Interviewer: The target is the Pca operon transcriptional activator PcaQ from Caballeronia sordidicola.

Target sequence: MIGRIPEREQAVGFTFEPLYHESQLFVVKKNHPILNGETFSLHNITDYPFVITGFQESIRQDVERFLAAQGIPLFEPTVAINNPDLGRNLLSKSDAIWCTPLGVVEQDIVAGTLVELPIDTSYLRATIGMTTRADQPLEGLNLAFAETIRVITQNLADTF

Starting minibinder: SIEKYFERFFKFLKNLVEIISPFSGFDGEDSEKKLKKIANKIYDQIKDSEEDKLVELPFKFKSKDGEINMILLRIFLDKEQVKILKKIYKKLNQ

This is the structural model for those sequences.
Amino acid sequence: MIGRIPEREQAVGFTFEPLYHESQLFVVKKNHPILNGETFSLHNITDYPFVITGFQESIRQDVERFLAAQGIPLFEPTVAINNPDLGRNLLSKSDAIWCTPLGVVEQDIVAGTLVELPIDTSYLRATIGMTTRADQPLEGLNLAFAETIRVITQNLADTF
Amino acid sequence: SIEKYFERFFKFLKNLVEIISPFSGFDGEDSEKKLKKIANKIYDQIKDSEEDKLVELPFKFKSKDGEINMILLRIFLDKEQVKILKKIYKKLNQ
């Protein structure tokens, strides 16, 4: 086939293997200050730090892009975690907002200890996958991501 | 507004240190020392910057059930926030 290939740089030499999809939402602790007004304002979320479930840069970028499409600038500060119990502890002891898959916090929402913010997250789904070059399995952004995970999973974190 | 942001930010950092300390077995070091270490690490990443900066601080600790927990603290600072944070840090450490 000879012709114009609009996605040639993206398609040639790269593979993407999706691992799974996650539906996400925003939750806060019961009685969080953001809930005290008569009307929820999305712009008030920038007053609070964020907790995000998952270490993948694609997850953070998806949340950042979603908020930017809503007119919300870069969120901060953020903490990425891998353990839901840590997320519950951070929210109970602070005014942080937690962006996480529904399945992680469904029971907390039913119990009323966490409250879902009224934000339409129907377009906030994360496809978690691996992008590699066909001739170089890990390179560039994907290598940087893999190195970050390797550093976190080894005892290098205690140097902080 | 910026002052309120940094007040919430430092309160969040203090709470983070208090939350992770019992899980990690850092029993010999108090929360104030750990917070100073975090502040020093933040400063070290921004001290030579005049631009927007993403500060990343990984932490690894073992929970009470023996499971290894990891967090990644990410702090994006625009160039104005970088300037102000440098001033605050220097004033507090002179």

Designer: Every structure and binding effect here is predicted, and none is measured.

Interviewer: Do the binder mutations Pro58Val and Ile71Trp make it stick better?

Designer: No, predicted binding worsens. In the parent, our best design so far, Pro58 on the first strand has no steady contact, while Ile71 on the second rests against target Ile81 and Leu86. The candidate has no reliable docked position. Tryptophan may be too bulky there, but neither mutation is tested alone.

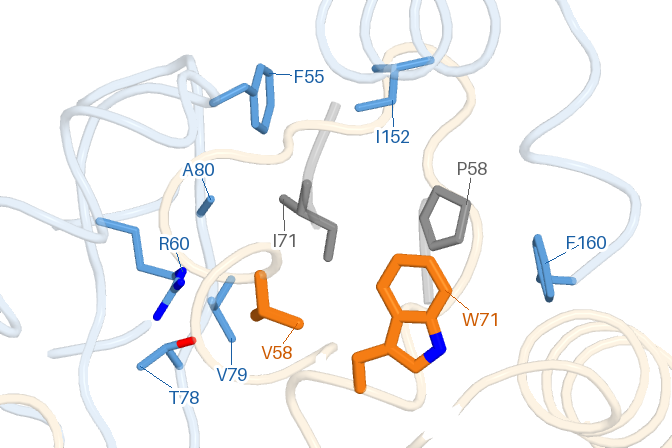
Ile71Trp and Pro58Val overlaid on the parent's pose near target Phe55, Val79 and Ala80, with old side chains gray, new ones orange and target residues blue. These views use one predicted model apiece and draw its polar contacts as dashes; a bond that most other predictions lack is treated as absent in the text.

Interviewer: Tell me plainly whether Leu72Phe with Ile75Thr helps or harms.

Designer: It harms predicted binding. Leu72 lies against target Phe55 and pairs backbones with target Ala80, while Ile75 meets target Pro77. With both strand residues changed, the placement is again uncertain, so the cause is unclear.

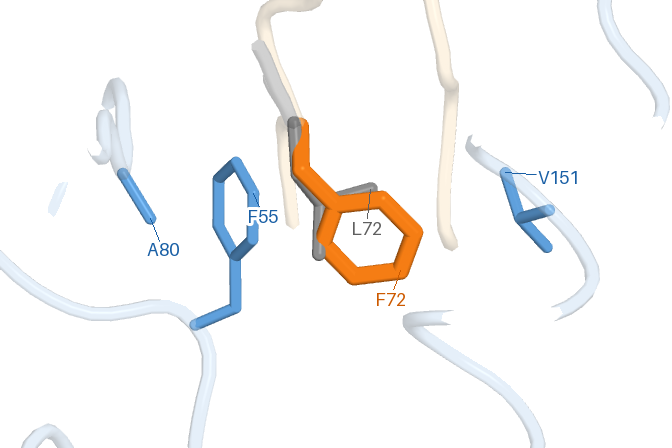
Leu72Phe near target Phe55 and Ala80.

Interviewer: True or false: Tyr5Leu with Arg8Lys costs some binding.

Designer: False; predicted binding is retained. On the first helix, Leu5 loses tyrosine's contacts with target Glu76 and Pro77. Lys8 hydrogen-bonds to the backbone of target Asp47, which arginine only grazes. These effects may cancel, and the parent stays.

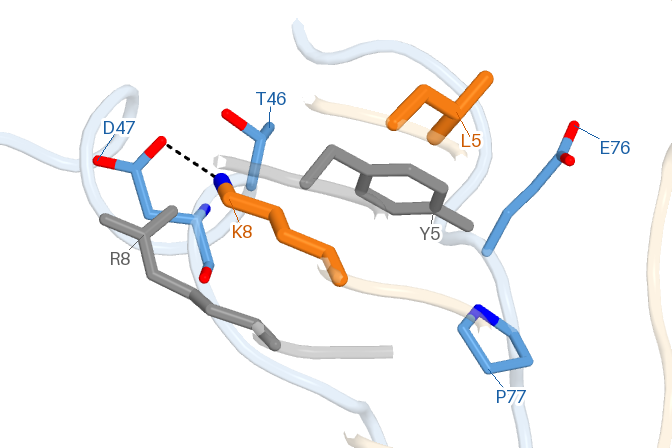
Tyr5Leu and Arg8Lys near target Asp47, Glu76 and Pro77.

Interviewer: Do Ile19Ala and Leu57Val improve binding?

Designer: Yes, the predicted gain is large. In the first helix, Ile19 sits against target Asn89, Leu90 and Lys93. Ala19 keeps the first two and adds a backbone hydrogen bond to Asn89. The binder shifts, bringing its Phe12, Asn15 and Phe23 against target Leu90, Ser94 and Asp85, respectively. The smaller side chain probably lets the helix settle closer, though strand residue 57, without steady contact either way, could contribute. This becomes the parent.

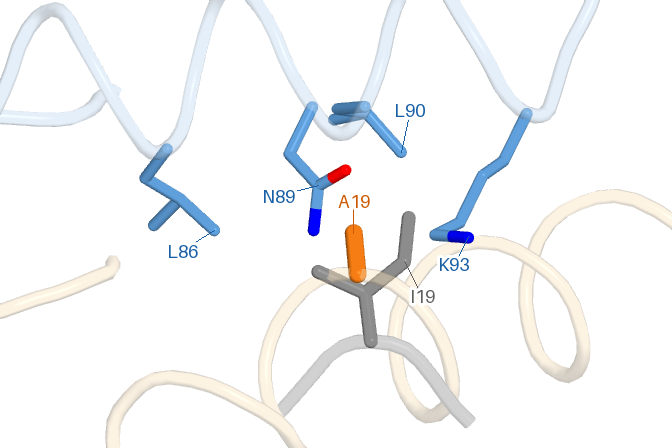
Ile19Ala beside target Asn89, Leu90 and Lys93.

Interviewer: Do Tyr5Leu, Arg8Leu and Pro58Arg help or harm?

Designer: They harm, in the prediction. Arg8 now hydrogen-bonds to the backbone of target Asp47, which leucine's side chain cannot do. Leu5 loses a faint touch on target Glu76, and position 58 has no steady contact before or after. The missing hydrogen bond is a plausible cause.

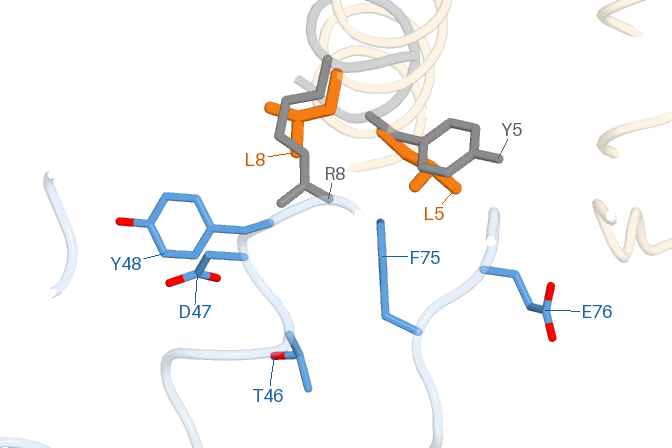
Tyr5Leu and Arg8Leu near target Asp47 and Glu76.

Interviewer: True or false: Asn15Gln, Phe23Glu and Ile75Thr cost binding.

Designer: False; predicted binding improves. Gln15 keeps asparagine's contacts with target Lys93 and Ser94, Glu23 gives up phenylalanine's with target Asp85 and Leu86, and position 75 still brushes target Glu76 and Pro77. That explains little, but the binder shifts too. Its Arg8 trades target Asp47 for the backbones of Thr46 and Glu76, and its Ser24 hydrogen-bonds to target Asn89. All three mutations carry forward.

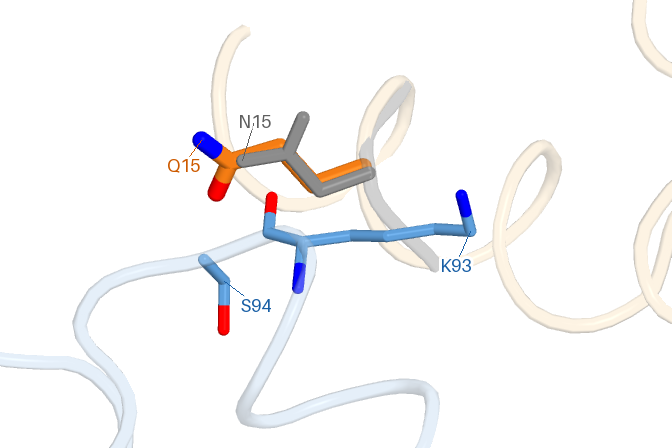
Asn15Gln beside target Lys93 and Ser94.

Interviewer: Do Pro22Asp and Ser24Met strengthen binding?

Designer: Yes, the prediction improves. Both lie in the first helix. Pro22 has no steady partner, whereas Asp22 forms a salt bridge with target Lys93. Met24 exchanges serine's hydrogen bond to target Asn89 for contact with Phe160, the target's last residue. Pairing opposite charges and covering an aromatic ring could both help. This is the new parent.

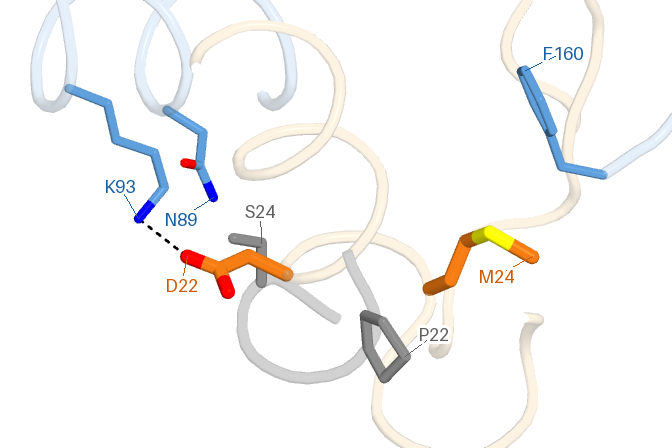
Pro22Asp and Ser24Met near target Asn89, Lys93 and Phe160, with the old binder overlaid on the new pose.

Interviewer: Plainly, do Glu29Ser, Ile71Val and Leu72His help or harm?

Designer: Neither, really, as modelled. Loop position 29 stays out of contact. The shorter Val71 only skims target Leu86 and nearby residues. His72 keeps leucine's contact with target Phe55 and its backbone pairing with Ala80, which may explain the tolerance. The parent stays.

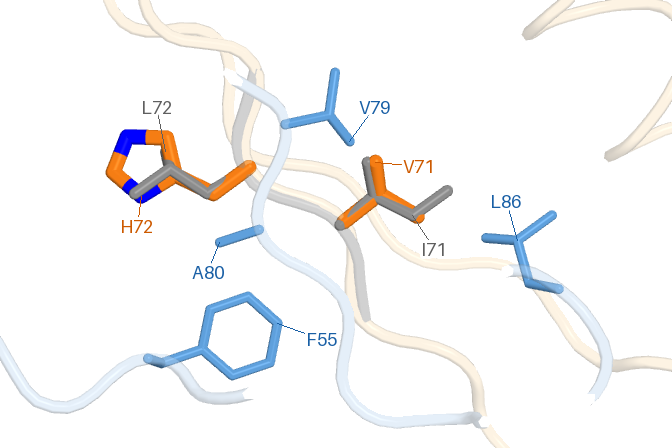
Ile71Val and Leu72His near target Phe55, Ala80 and Leu86.

Interviewer: True or false: Asp22Asn, Lys34Gln and Arg74Lys cost binding.

Designer: True, predicted binding drops. Neutral Asn22 loses the salt bridge to target Lys93, and Gln34, on the second helix, loses target Phe160. On the second strand, Lys74 keeps the backbone pairing with target Thr78 but bridges to Glu64 instead of Glu57. The first two losses look likelier causes, though none is isolated.

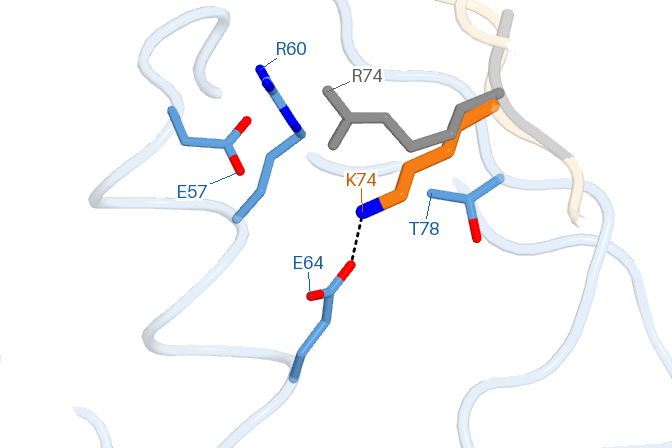
Arg74Lys near target Glu57, Arg60, Glu64 and Thr78.

Interviewer: Do Lys60Val, Phe61Tyr and Thr75Val improve binding?

Designer: No, predicted binding stays roughly level. On the first strand, Val60 loses a backbone bond to target Asp158, keeps the one to Phe160 and adds contact with Ile152. Tyr61 meets target Leu86 and Phe160 just as phenylalanine does, while Val75 touches target Pro77 more lightly. These look like even trades, and none is kept.

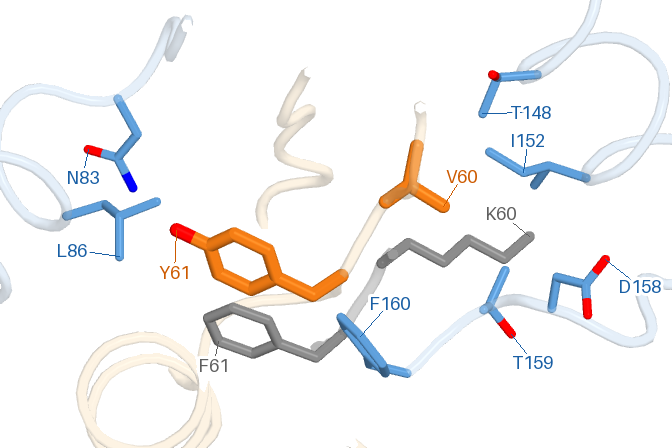
Lys60Val and Phe61Tyr near target Leu86, Ile152 and Phe160.

Interviewer: Do Lys34Tyr and Met70Glu help or harm?

Designer: They harm predicted binding. Tyr34 loses target Phe160, as do the binder's Ile20 and Ile38. On the second strand, Glu70 keeps methionine's contacts with target Phe55 and Asn82 but loses Ile149 and Thr153. A charge probably suits that greasy patch poorly, though either mutation could be responsible.

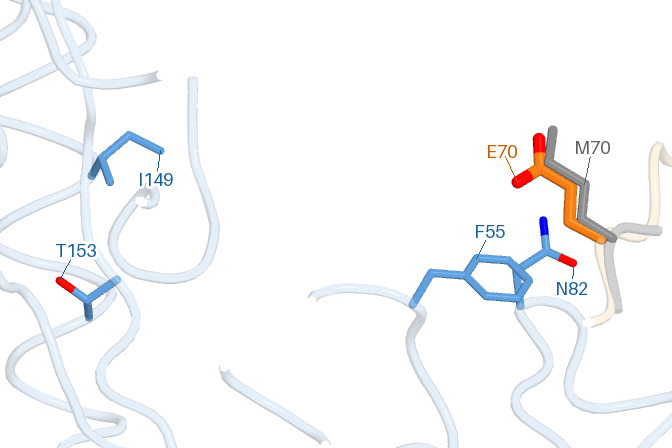
Met70Glu near target Phe55, Asn82, Ile149 and Thr153.

Interviewer: True or false: Lys37Asp, Lys60Tyr and Arg74Asp cost binding.

Designer: True, the prediction worsens. Asp74 swaps arginine's salt bridge with target Glu57 for one with target Arg60, formerly a like-charged neighbor. But Asp37, on the second helix, loses target Phe160, and Tyr60 loses its hold on target Asp158, Thr159 and Phe160. Releasing that tail may outweigh the new charge pair.

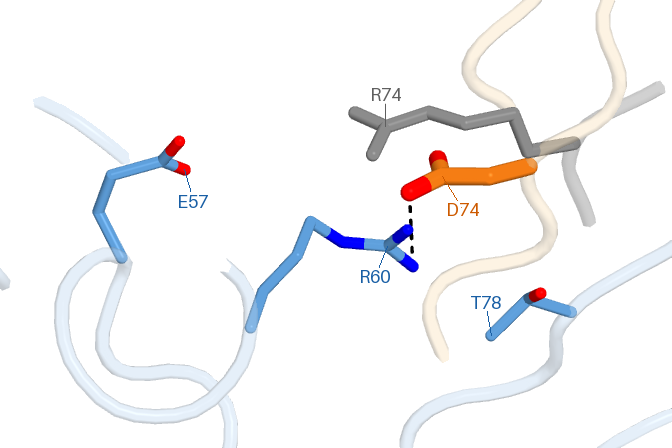
Arg74Asp near target Glu57, Arg60 and Thr78.

Interviewer: Do Lys34Tyr and Pro58Val make it stick better?

Designer: No, predicted binding is weaker. In this parent, Pro58 nestles against target Leu156 and Ala157 and shares a backbone bond with Asp158. Val58 meets target Phe55 instead. Tyr34, Ile20 and Ile38 again lose target Phe160, so a loosened tail is again the suspect.

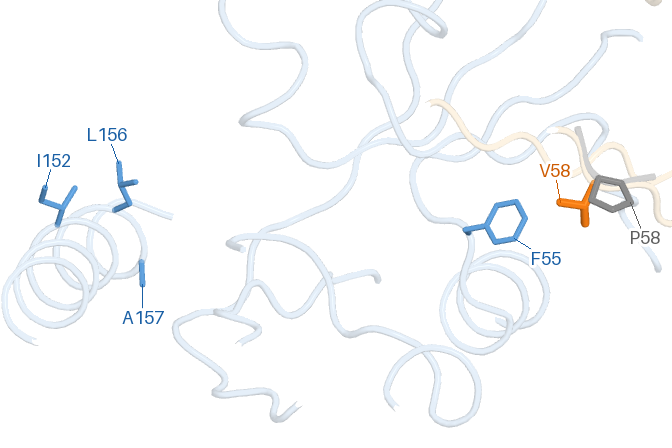
Pro58Val near target Phe55, Leu156 and Ala157.

Interviewer: And Pro58Val with Leu72His: help or harm?

Designer: Harm, as predicted. Val58 keeps target Leu156 and Ala157 but loses the backbone bond to Asp158, and the binder's Met70 unpairs from target Asn82. His72 preserves leucine's contacts and is tolerated in an earlier candidate, so suspicion falls on replacing proline, whose ring may shape the strand.

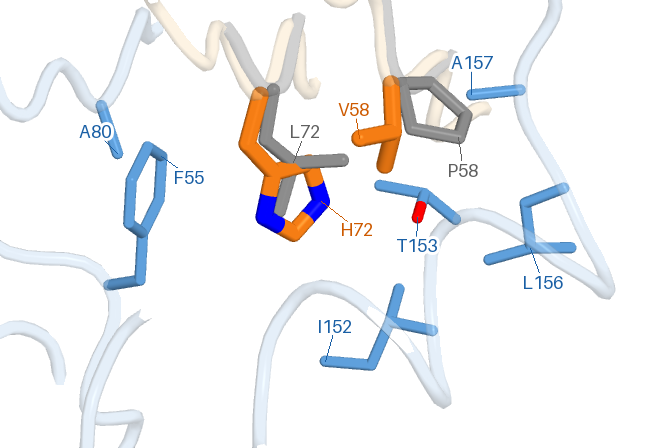
Pro58Val and Leu72His near target Phe55, Ala80, Leu156 and Ala157.

Interviewer: True or false: Glu18Ala, Lys60Phe and Arg74Ser cost binding.

Designer: False; predicted binding holds. Ala18, on the first helix, still touches target Lys93. Phe60 trades lysine's tail contacts for target Leu156. Ser74 loses the salt bridge to target Glu57 and the nearby like charge of Arg60, but keeps its backbone pairing with Thr78. Arginine therefore seems dispensable here. The parent stays.

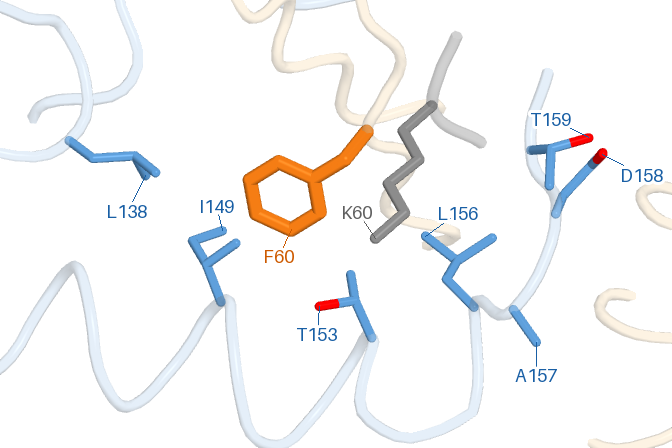
Lys60Phe near target Leu156, Asp158 and Thr159.

Interviewer: Which design is best overall?

Designer: The one carrying Asn15Gln, Ile19Ala, Pro22Asp, Phe23Glu, Ser24Met, Leu57Val and Ile75Thr. It is predicted to bind far better than the start, with a confidently modelled interface.

Final sequence: SIEKYFERFFKFLKQLVEAISDEMGFDGEDSEKKLKKIANKIYDQIKDSEEDKLVEVPFKFKSKDGEINMILLRTFLDKEQVKILKKIYKKLNQ

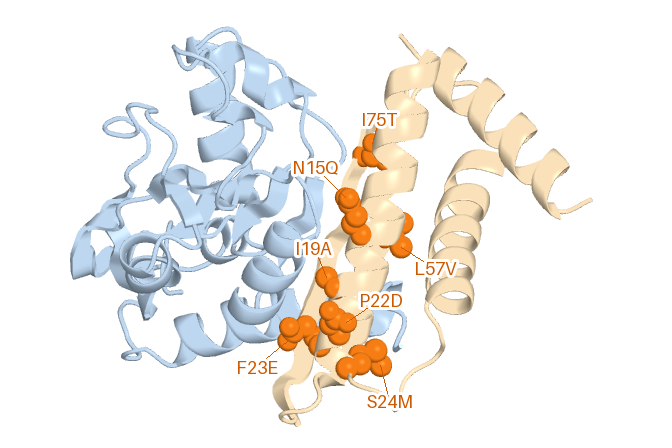
The final complex, with the target pale blue, the binder pale orange and side chains that differ from the start as orange spheres.

Interviewer: What does this target want from a binder?

Designer: The predictions favor three features, inferred from grouped mutations. First is a helix close against target Asn89, Leu90 and Lys93, with small Ala19, acidic Asp22, hydrophobic Phe12 and a hydrogen-bond donor at binder position 8. Second is a strand whose residues 70, 72 and 74 pair backbones with target Asn82, Ala80 and Thr78, with hydrophobic Met70 and a modest aliphatic side chain at 71. Third is a grip on the target's tail, using binder Pro58 and surrounding target Phe160 with Met24, Lys34, Lys37 and an aromatic ring at 61.

Binder positions 18, 60, 74 and 75 accept some variety. The predictions caution against bulk at 19 or 71, charge at 70, neutralizing Asp22, and replacing Pro58 or Lys34.